Engineer: The target is a DUF167 domain-containing protein: MKKYRVTVRFSADGRLEVAGDEITVSIKSQPERGRANRELVRRLAEHFGVSEQDVRILSGLASRKKIVEVAA

The starting binder is an antibody Fv: VH: EVQLVQSGAEVKKPGSSVKVSCKASGGTSSNFIASWVRQAPGQGLEWMGGINSFFDTTNYAQKFQGRVTITADESTSTAYMELSSLRSEDTAVYYCARKDIKKVDTPATAESWGQGTLVTVSS VL: NFMLTQPHSVSESPGKTVTISCTRSSGDIGDKYVYWYQQRPGSAPTTVIYRNDDRPSGVPDRFSGSIDSSSNSASLTISGLKTEDEADYYCQSSDKSVKYKVFGGGTKLTVL

Where do they meet?

Analyst: The site spans the target's helical residues Arg42, Arg43, Glu46, His47, Phe48 and Glu52, its strand from Leu16 to Val18, and loop residues including Ala12 to Arg15, Lys28 and Gly49 to Ser51. Binder residues carry HC or LC, for heavy or light chain; the rest belong to the target. Numbering is sequential along each chain. Every structure and change in binding here is a prediction, not a measurement.

Engineer: Call the best design so far the reference, and build each mutant on it. What does HC K103R do?

Analyst: HC Lys103, in CDR-H3, forms a backbone-to-backbone hydrogen bond with Val18. Predicted affinity is about the same with arginine. That bond persists, as suits a contact needing no side chain, though HC Phe55 loses touch with Ala71.

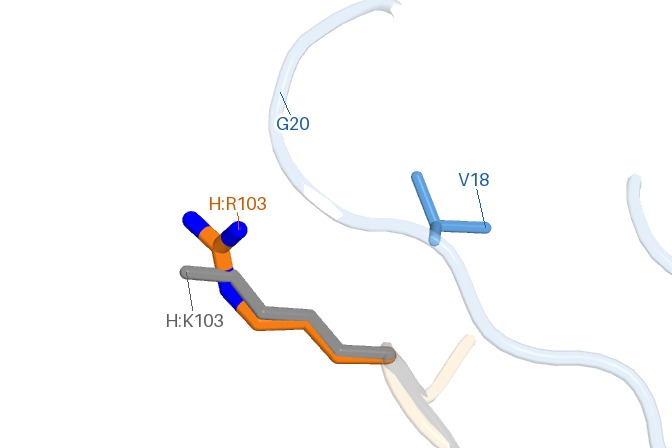
HC K103R beside target Val18 and Gly20, with the old side chain gray, the new one orange and target residues blue. Dashes in these pictures mark polar contacts in a single prediction; the text counts only contacts that most of the models share.

Engineer: And HC P107S, in the same loop?

Analyst: HC Pro107 rests against Gly14. The calculation has no real preference. Serine makes no lasting contact, and the salt bridge from HC Lys99 to Glu46 goes, so the proline's packing seems dispensable.

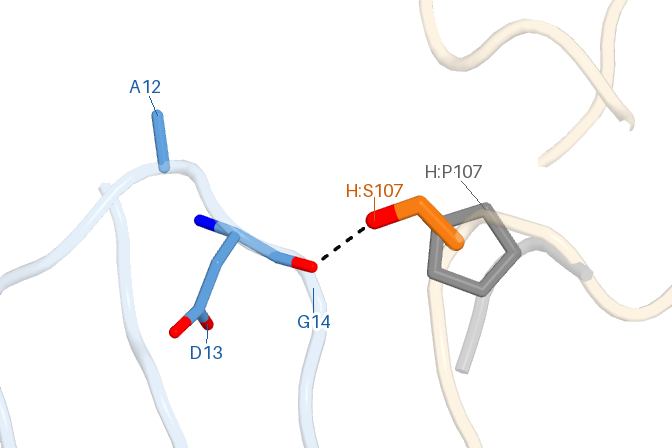
HC P107S near target Ala12, Asp13 and Gly14.

Engineer: What about HC T57S with HC V104I?

Analyst: HC Thr57, in CDR-H2, grazes Ala72, while HC Val104, in CDR-H3, lies against Glu17. The pair leaves predicted binding essentially unchanged. Serine has no stable partner, and isoleucine still meets only Glu17, so its extra carbon apparently finds nothing new.

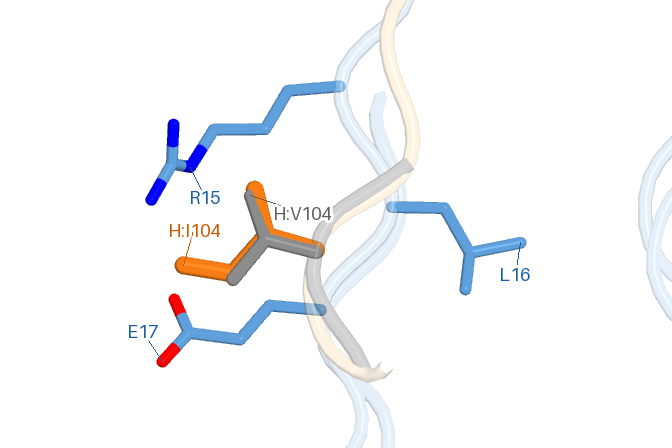
HC V104I with target Arg15, Leu16 and Glu17.

Engineer: How does HC P107L fare?

Analyst: This again replaces the proline beside Gly14. The mutant is predicted to bind about as tightly as the reference. Leucine reaches Asp13 too, but aspartate and glycine probably offer little hydrophobic surface to bury.

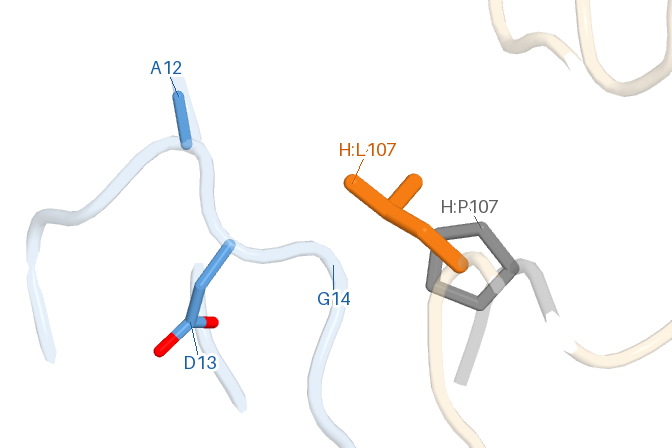
HC P107L near target Ala12, Asp13 and Gly14.

Engineer: What happens with LC D31E?

Analyst: LC Asp31, in CDR-L1, only brushes Arg42 and Glu52. Computed affinity holds level. Glutamate keeps the charge and the same glancing contacts, which may be why. Elsewhere, LC Arg51 gains a hydrogen bond to the Gly14 backbone.

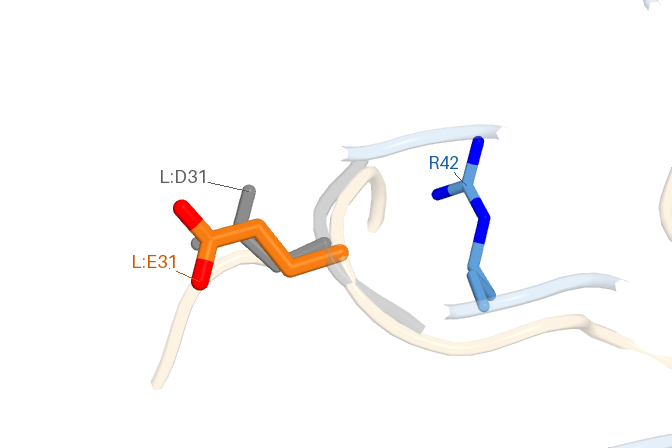
LC D31E beside target Arg42.

Engineer: And HC K103H?

Analyst: The lysine holds Val18 through its main chain. Histidine is neither favored nor disfavored by the calculation. It keeps that bond and adds one from its ring to the Val18 backbone, perhaps gaining only what it gives up with water.

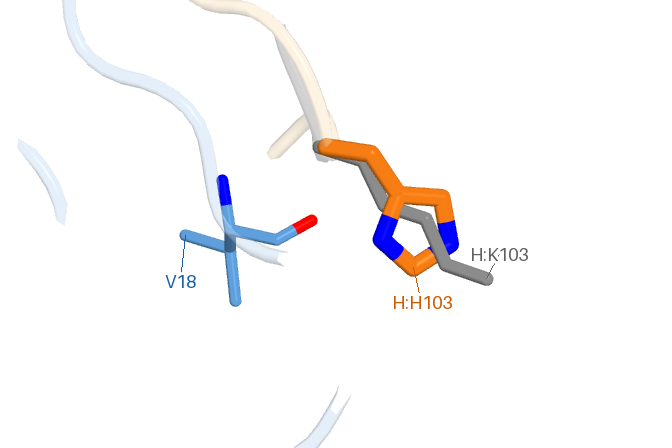
HC K103H beside target Val18.

Engineer: What does the charge reversal LC R51D do?

Analyst: LC Arg51, in CDR-L2, lies against both Arg43 and Glu46, sharing the former's charge and forming a salt bridge with the latter. Predicted affinity hardly moves. Aspartate gives up those contacts and sits near the negative Glu46, plausibly trading one repulsion for another. Other contacts shift too, with HC Phe54 meeting Phe48 and LC Ser97 releasing Ser51, so the balance is hard to assign.

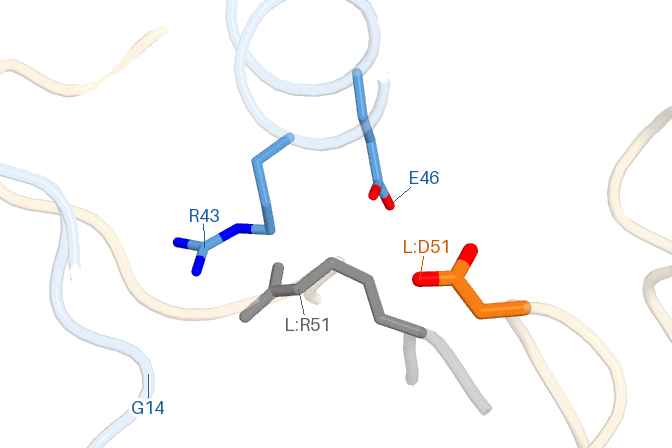
LC R51D with target Gly14, Arg43 and Glu46.

Engineer: How about HC N52Y?

Analyst: HC Asn52, in CDR-H2, hydrogen-bonds to the backbone of Phe48 and Gly49. This mutant is predicted to bind far more weakly. The complex cannot be modelled reliably, so its contacts are unknown. A large ring probably cannot fit where the small amide meets the target's main chain.

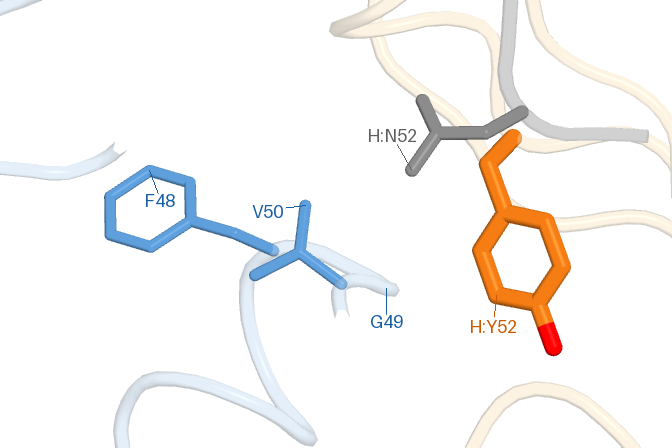
HC N52Y with target Phe48, Gly49 and Val50.

Engineer: And LC V98T?

Analyst: LC Val98, in CDR-L3, leans on Glu52. The replacement is predicted to strengthen binding, and this mutant becomes the reference. Threonine keeps the packing and adds a hydrogen bond to the Glu52 backbone. A hydroxyl on a similarly shaped side chain seems to suit this polar spot, although HC Phe55 loses Ala71 and LC Tyr35 loses its bond to Glu46.

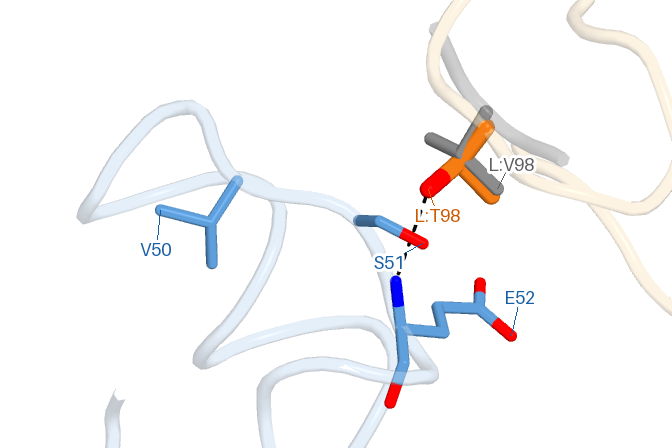
LC V98T with target Val50, Ser51 and Glu52.

Engineer: What comes of HC D105E?

Analyst: HC Asp105, in CDR-H3, pairs backbones with Leu16, forms a salt bridge with Arg43, and both touches and hydrogen-bonds to His47, all near the like-charged Glu46. Predicted affinity is little changed, so aspartate stays. Glutamate reproduces every one of those contacts, suggesting that either acid fits. Meanwhile, LC Tyr35 regains Glu46 and HC Lys102 loses its bond to His47.

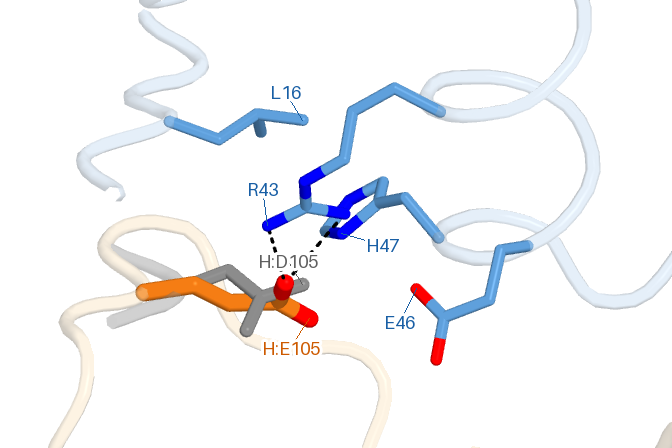
HC D105E among target Leu16, Arg43, Glu46 and His47.

Engineer: What about LC D54Y?

Analyst: LC Asp54, in CDR-L2, makes a salt bridge with Lys28. Tyrosine is favored by the calculation and joins the reference. It lies against Gly14 and Lys28 and hydrogen-bonds to the Ala12 backbone. That broader fit presumably outweighs losing both the original bridge and the one between LC Arg51 and Glu46, especially as LC Asp53 still pairs with Lys28.

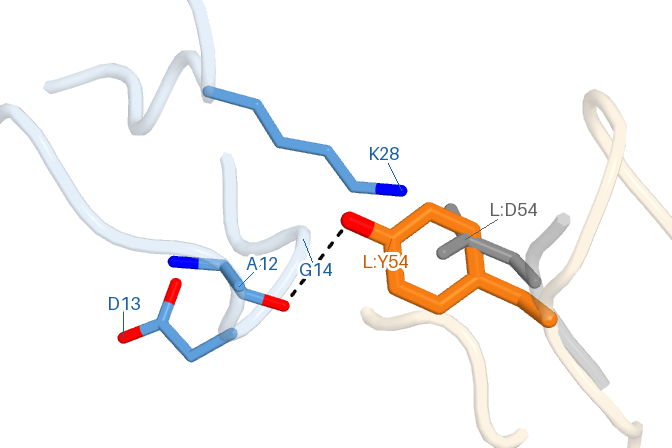
LC D54Y with target Ala12, Asp13, Gly14 and Lys28.

Engineer: And HC K102P?

Analyst: The backbone of HC Lys102, in CDR-H3, hydrogen-bonds to His47. Predicted affinity is lower with proline, which only skims His47 and loses the bond. Proline has no amide hydrogen and restricts the loop's shape, and either could be responsible.

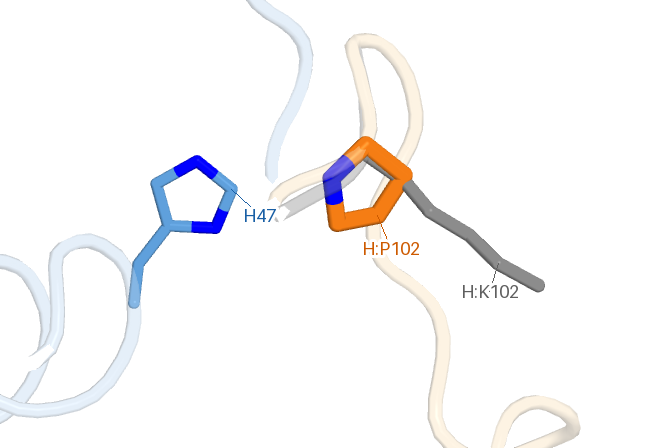
HC K102P beside target His47.

Engineer: What if HC D105E comes with LC K99I?

Analyst: HC Asp105 engages Leu16, Arg43 and His47, while LC Lys99, in CDR-L3, touches Ser51. The double mutant is predicted to bind more tightly, and both replacements enter the reference. Glutamate keeps the aspartate's contacts, and isoleucine covers Val50 as well as Ser51. HC Lys99 gains a bond to the His47 backbone and LC Arg51 recovers its bridge, while HC Thr106 and LC Thr98 lose packing. Since HC D105E alone is neutral on an earlier reference, the hydrophobic contact with Val50 is the likelier cause, but no mutant isolates it.

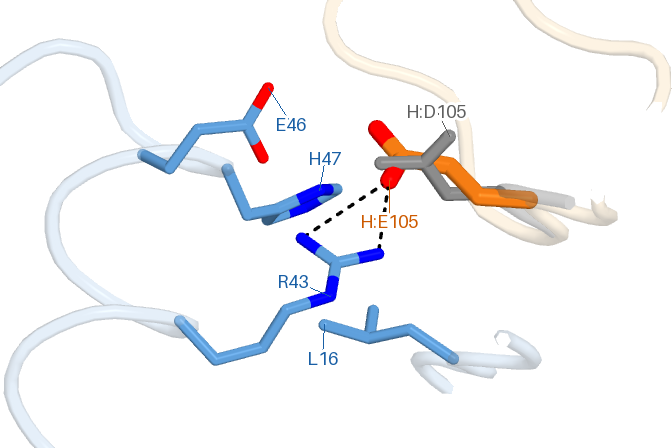
HC D105E in the double mutant, with target Leu16, Arg43, Glu46 and His47.

Engineer: How does HC V104T compare?

Analyst: HC Val104 sits against Glu17. The calculation rates the two designs about equally. Threonine makes only faint contact with Arg15, Leu16 and Glu17, so close packing here appears to matter little.

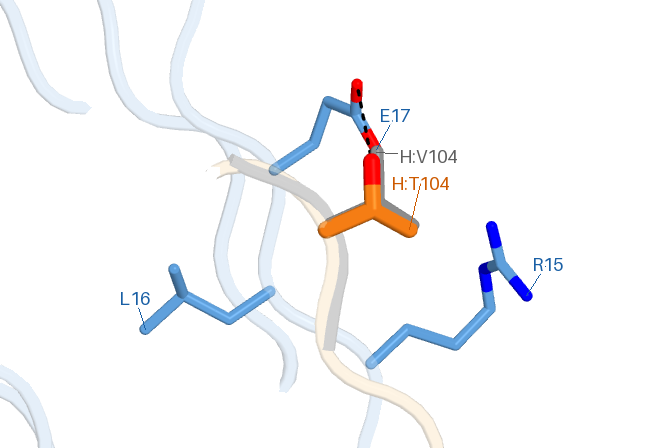
HC V104T with target Arg15, Leu16 and Glu17.

Engineer: And LC K96G?

Analyst: LC Lys96, in CDR-L3, has no persistent contact with the target. Predicted binding stays much the same. Glycine has none either, which probably explains the tolerance, although LC Lys32 loses its salt bridge to Glu52.

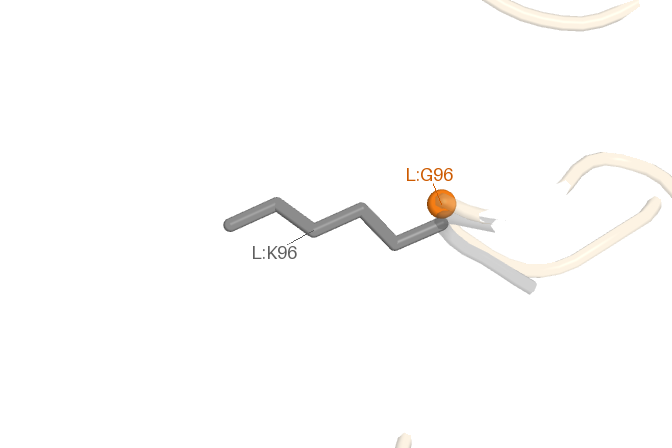
LC K96G, with no target residue near enough to draw.

Engineer: What about HC N52V with HC K103P?

Analyst: HC Asn52 bonds to the main chain of Phe48 and Gly49, and HC Lys103 to that of Val18. Together the replacements are predicted to weaken binding greatly. Valine touches Gly49 but cannot make the amide's hydrogen bonds. Proline retains the Val18 bond, presumably through its carbonyl. The bond from HC Lys99 to His47 and the bridge from LC Arg51 to Glu46 also disappear. Losing the asparagine is a plausible cause, given HC N52Y, but proline may contribute.

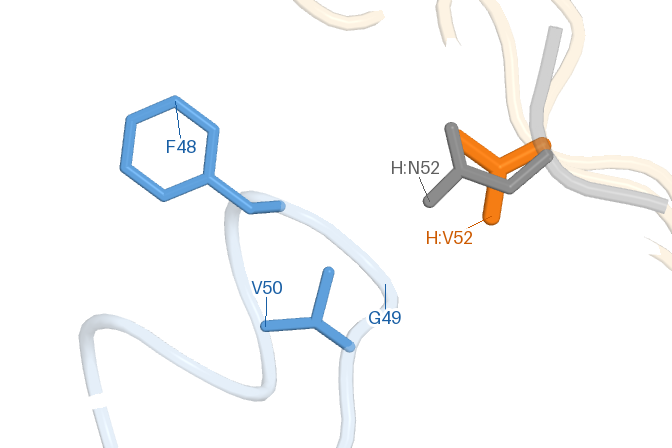
HC N52V with target Phe48, Gly49 and Val50.

Engineer: And HC K103W?

Analyst: The lysine's contact is again its backbone bond to Val18. Tryptophan is disfavored by the calculation. It preserves that bond and adds packing against Val18, while LC Arg51 loses its bridge to Glu46. Other mutants lose that bridge without penalty, so the contacts do not clearly explain this result.

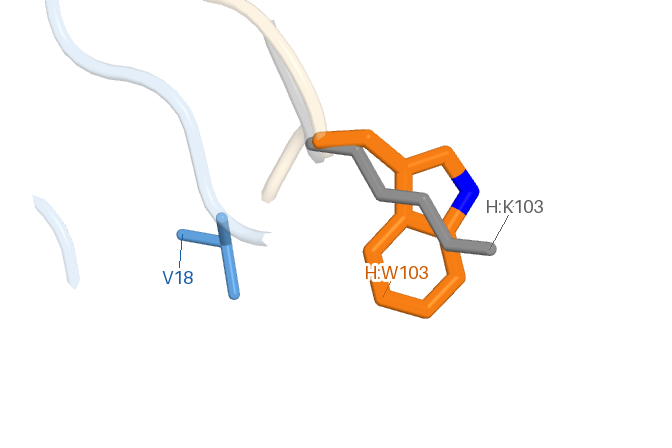
HC K103W beside target Val18.

Engineer: Which design comes out best overall?

Analyst: The one carrying HC D105E, LC D54Y, LC V98T and LC K99I. It is predicted to bind far more tightly than the start, with a confidently modelled interface: VH: EVQLVQSGAEVKKPGSSVKVSCKASGGTSSNFIASWVRQAPGQGLEWMGGINSFFDTTNYAQKFQGRVTITADESTSTAYMELSSLRSEDTAVYYCARKDIKKVETPATAESWGQGTLVTVSS VL: NFMLTQPHSVSESPGKTVTISCTRSSGDIGDKYVYWYQQRPGSAPTTVIYRNDYRPSGVPDRFSGSIDSSSNSASLTISGLKTEDEADYYCQSSDKSTIYKVFGGGTKLTVL

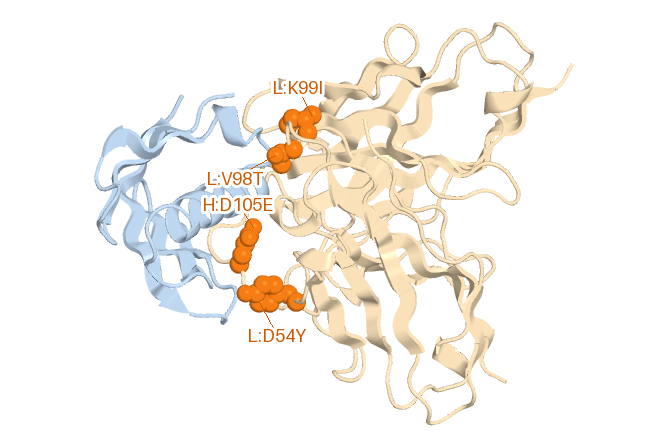
The final complex, with the target pale blue, the binder pale orange and side chains that differ from the start as orange spheres.

Engineer: What does this target want from a binder?

Analyst: The predictions favor hydrogen bonds to its backbone. HC Asn52 offers a small amide to Phe48 and Gly49, with HC Phe55 covering the hydrophobic patch nearby, and CDR-H3 pairs with Leu16 and Val18. Either acid at HC 105 engages Arg43 and His47.

The predicted gains come with light chain replacements: tyrosine at LC 54, reaching Ala12, Gly14 and Lys28; threonine at LC 98, although its bond to Glu52 is not evident in the final model; and probably a hydrophobic side chain at LC 99, beside Val50.

The calculation is indifferent to the replacements tried at HC 57, 104 and 107 and at LC 31, 51 and 96, and to arginine or histidine at HC 103. It argues against replacing HC Asn52, and against proline at HC 102 or tryptophan at HC 103.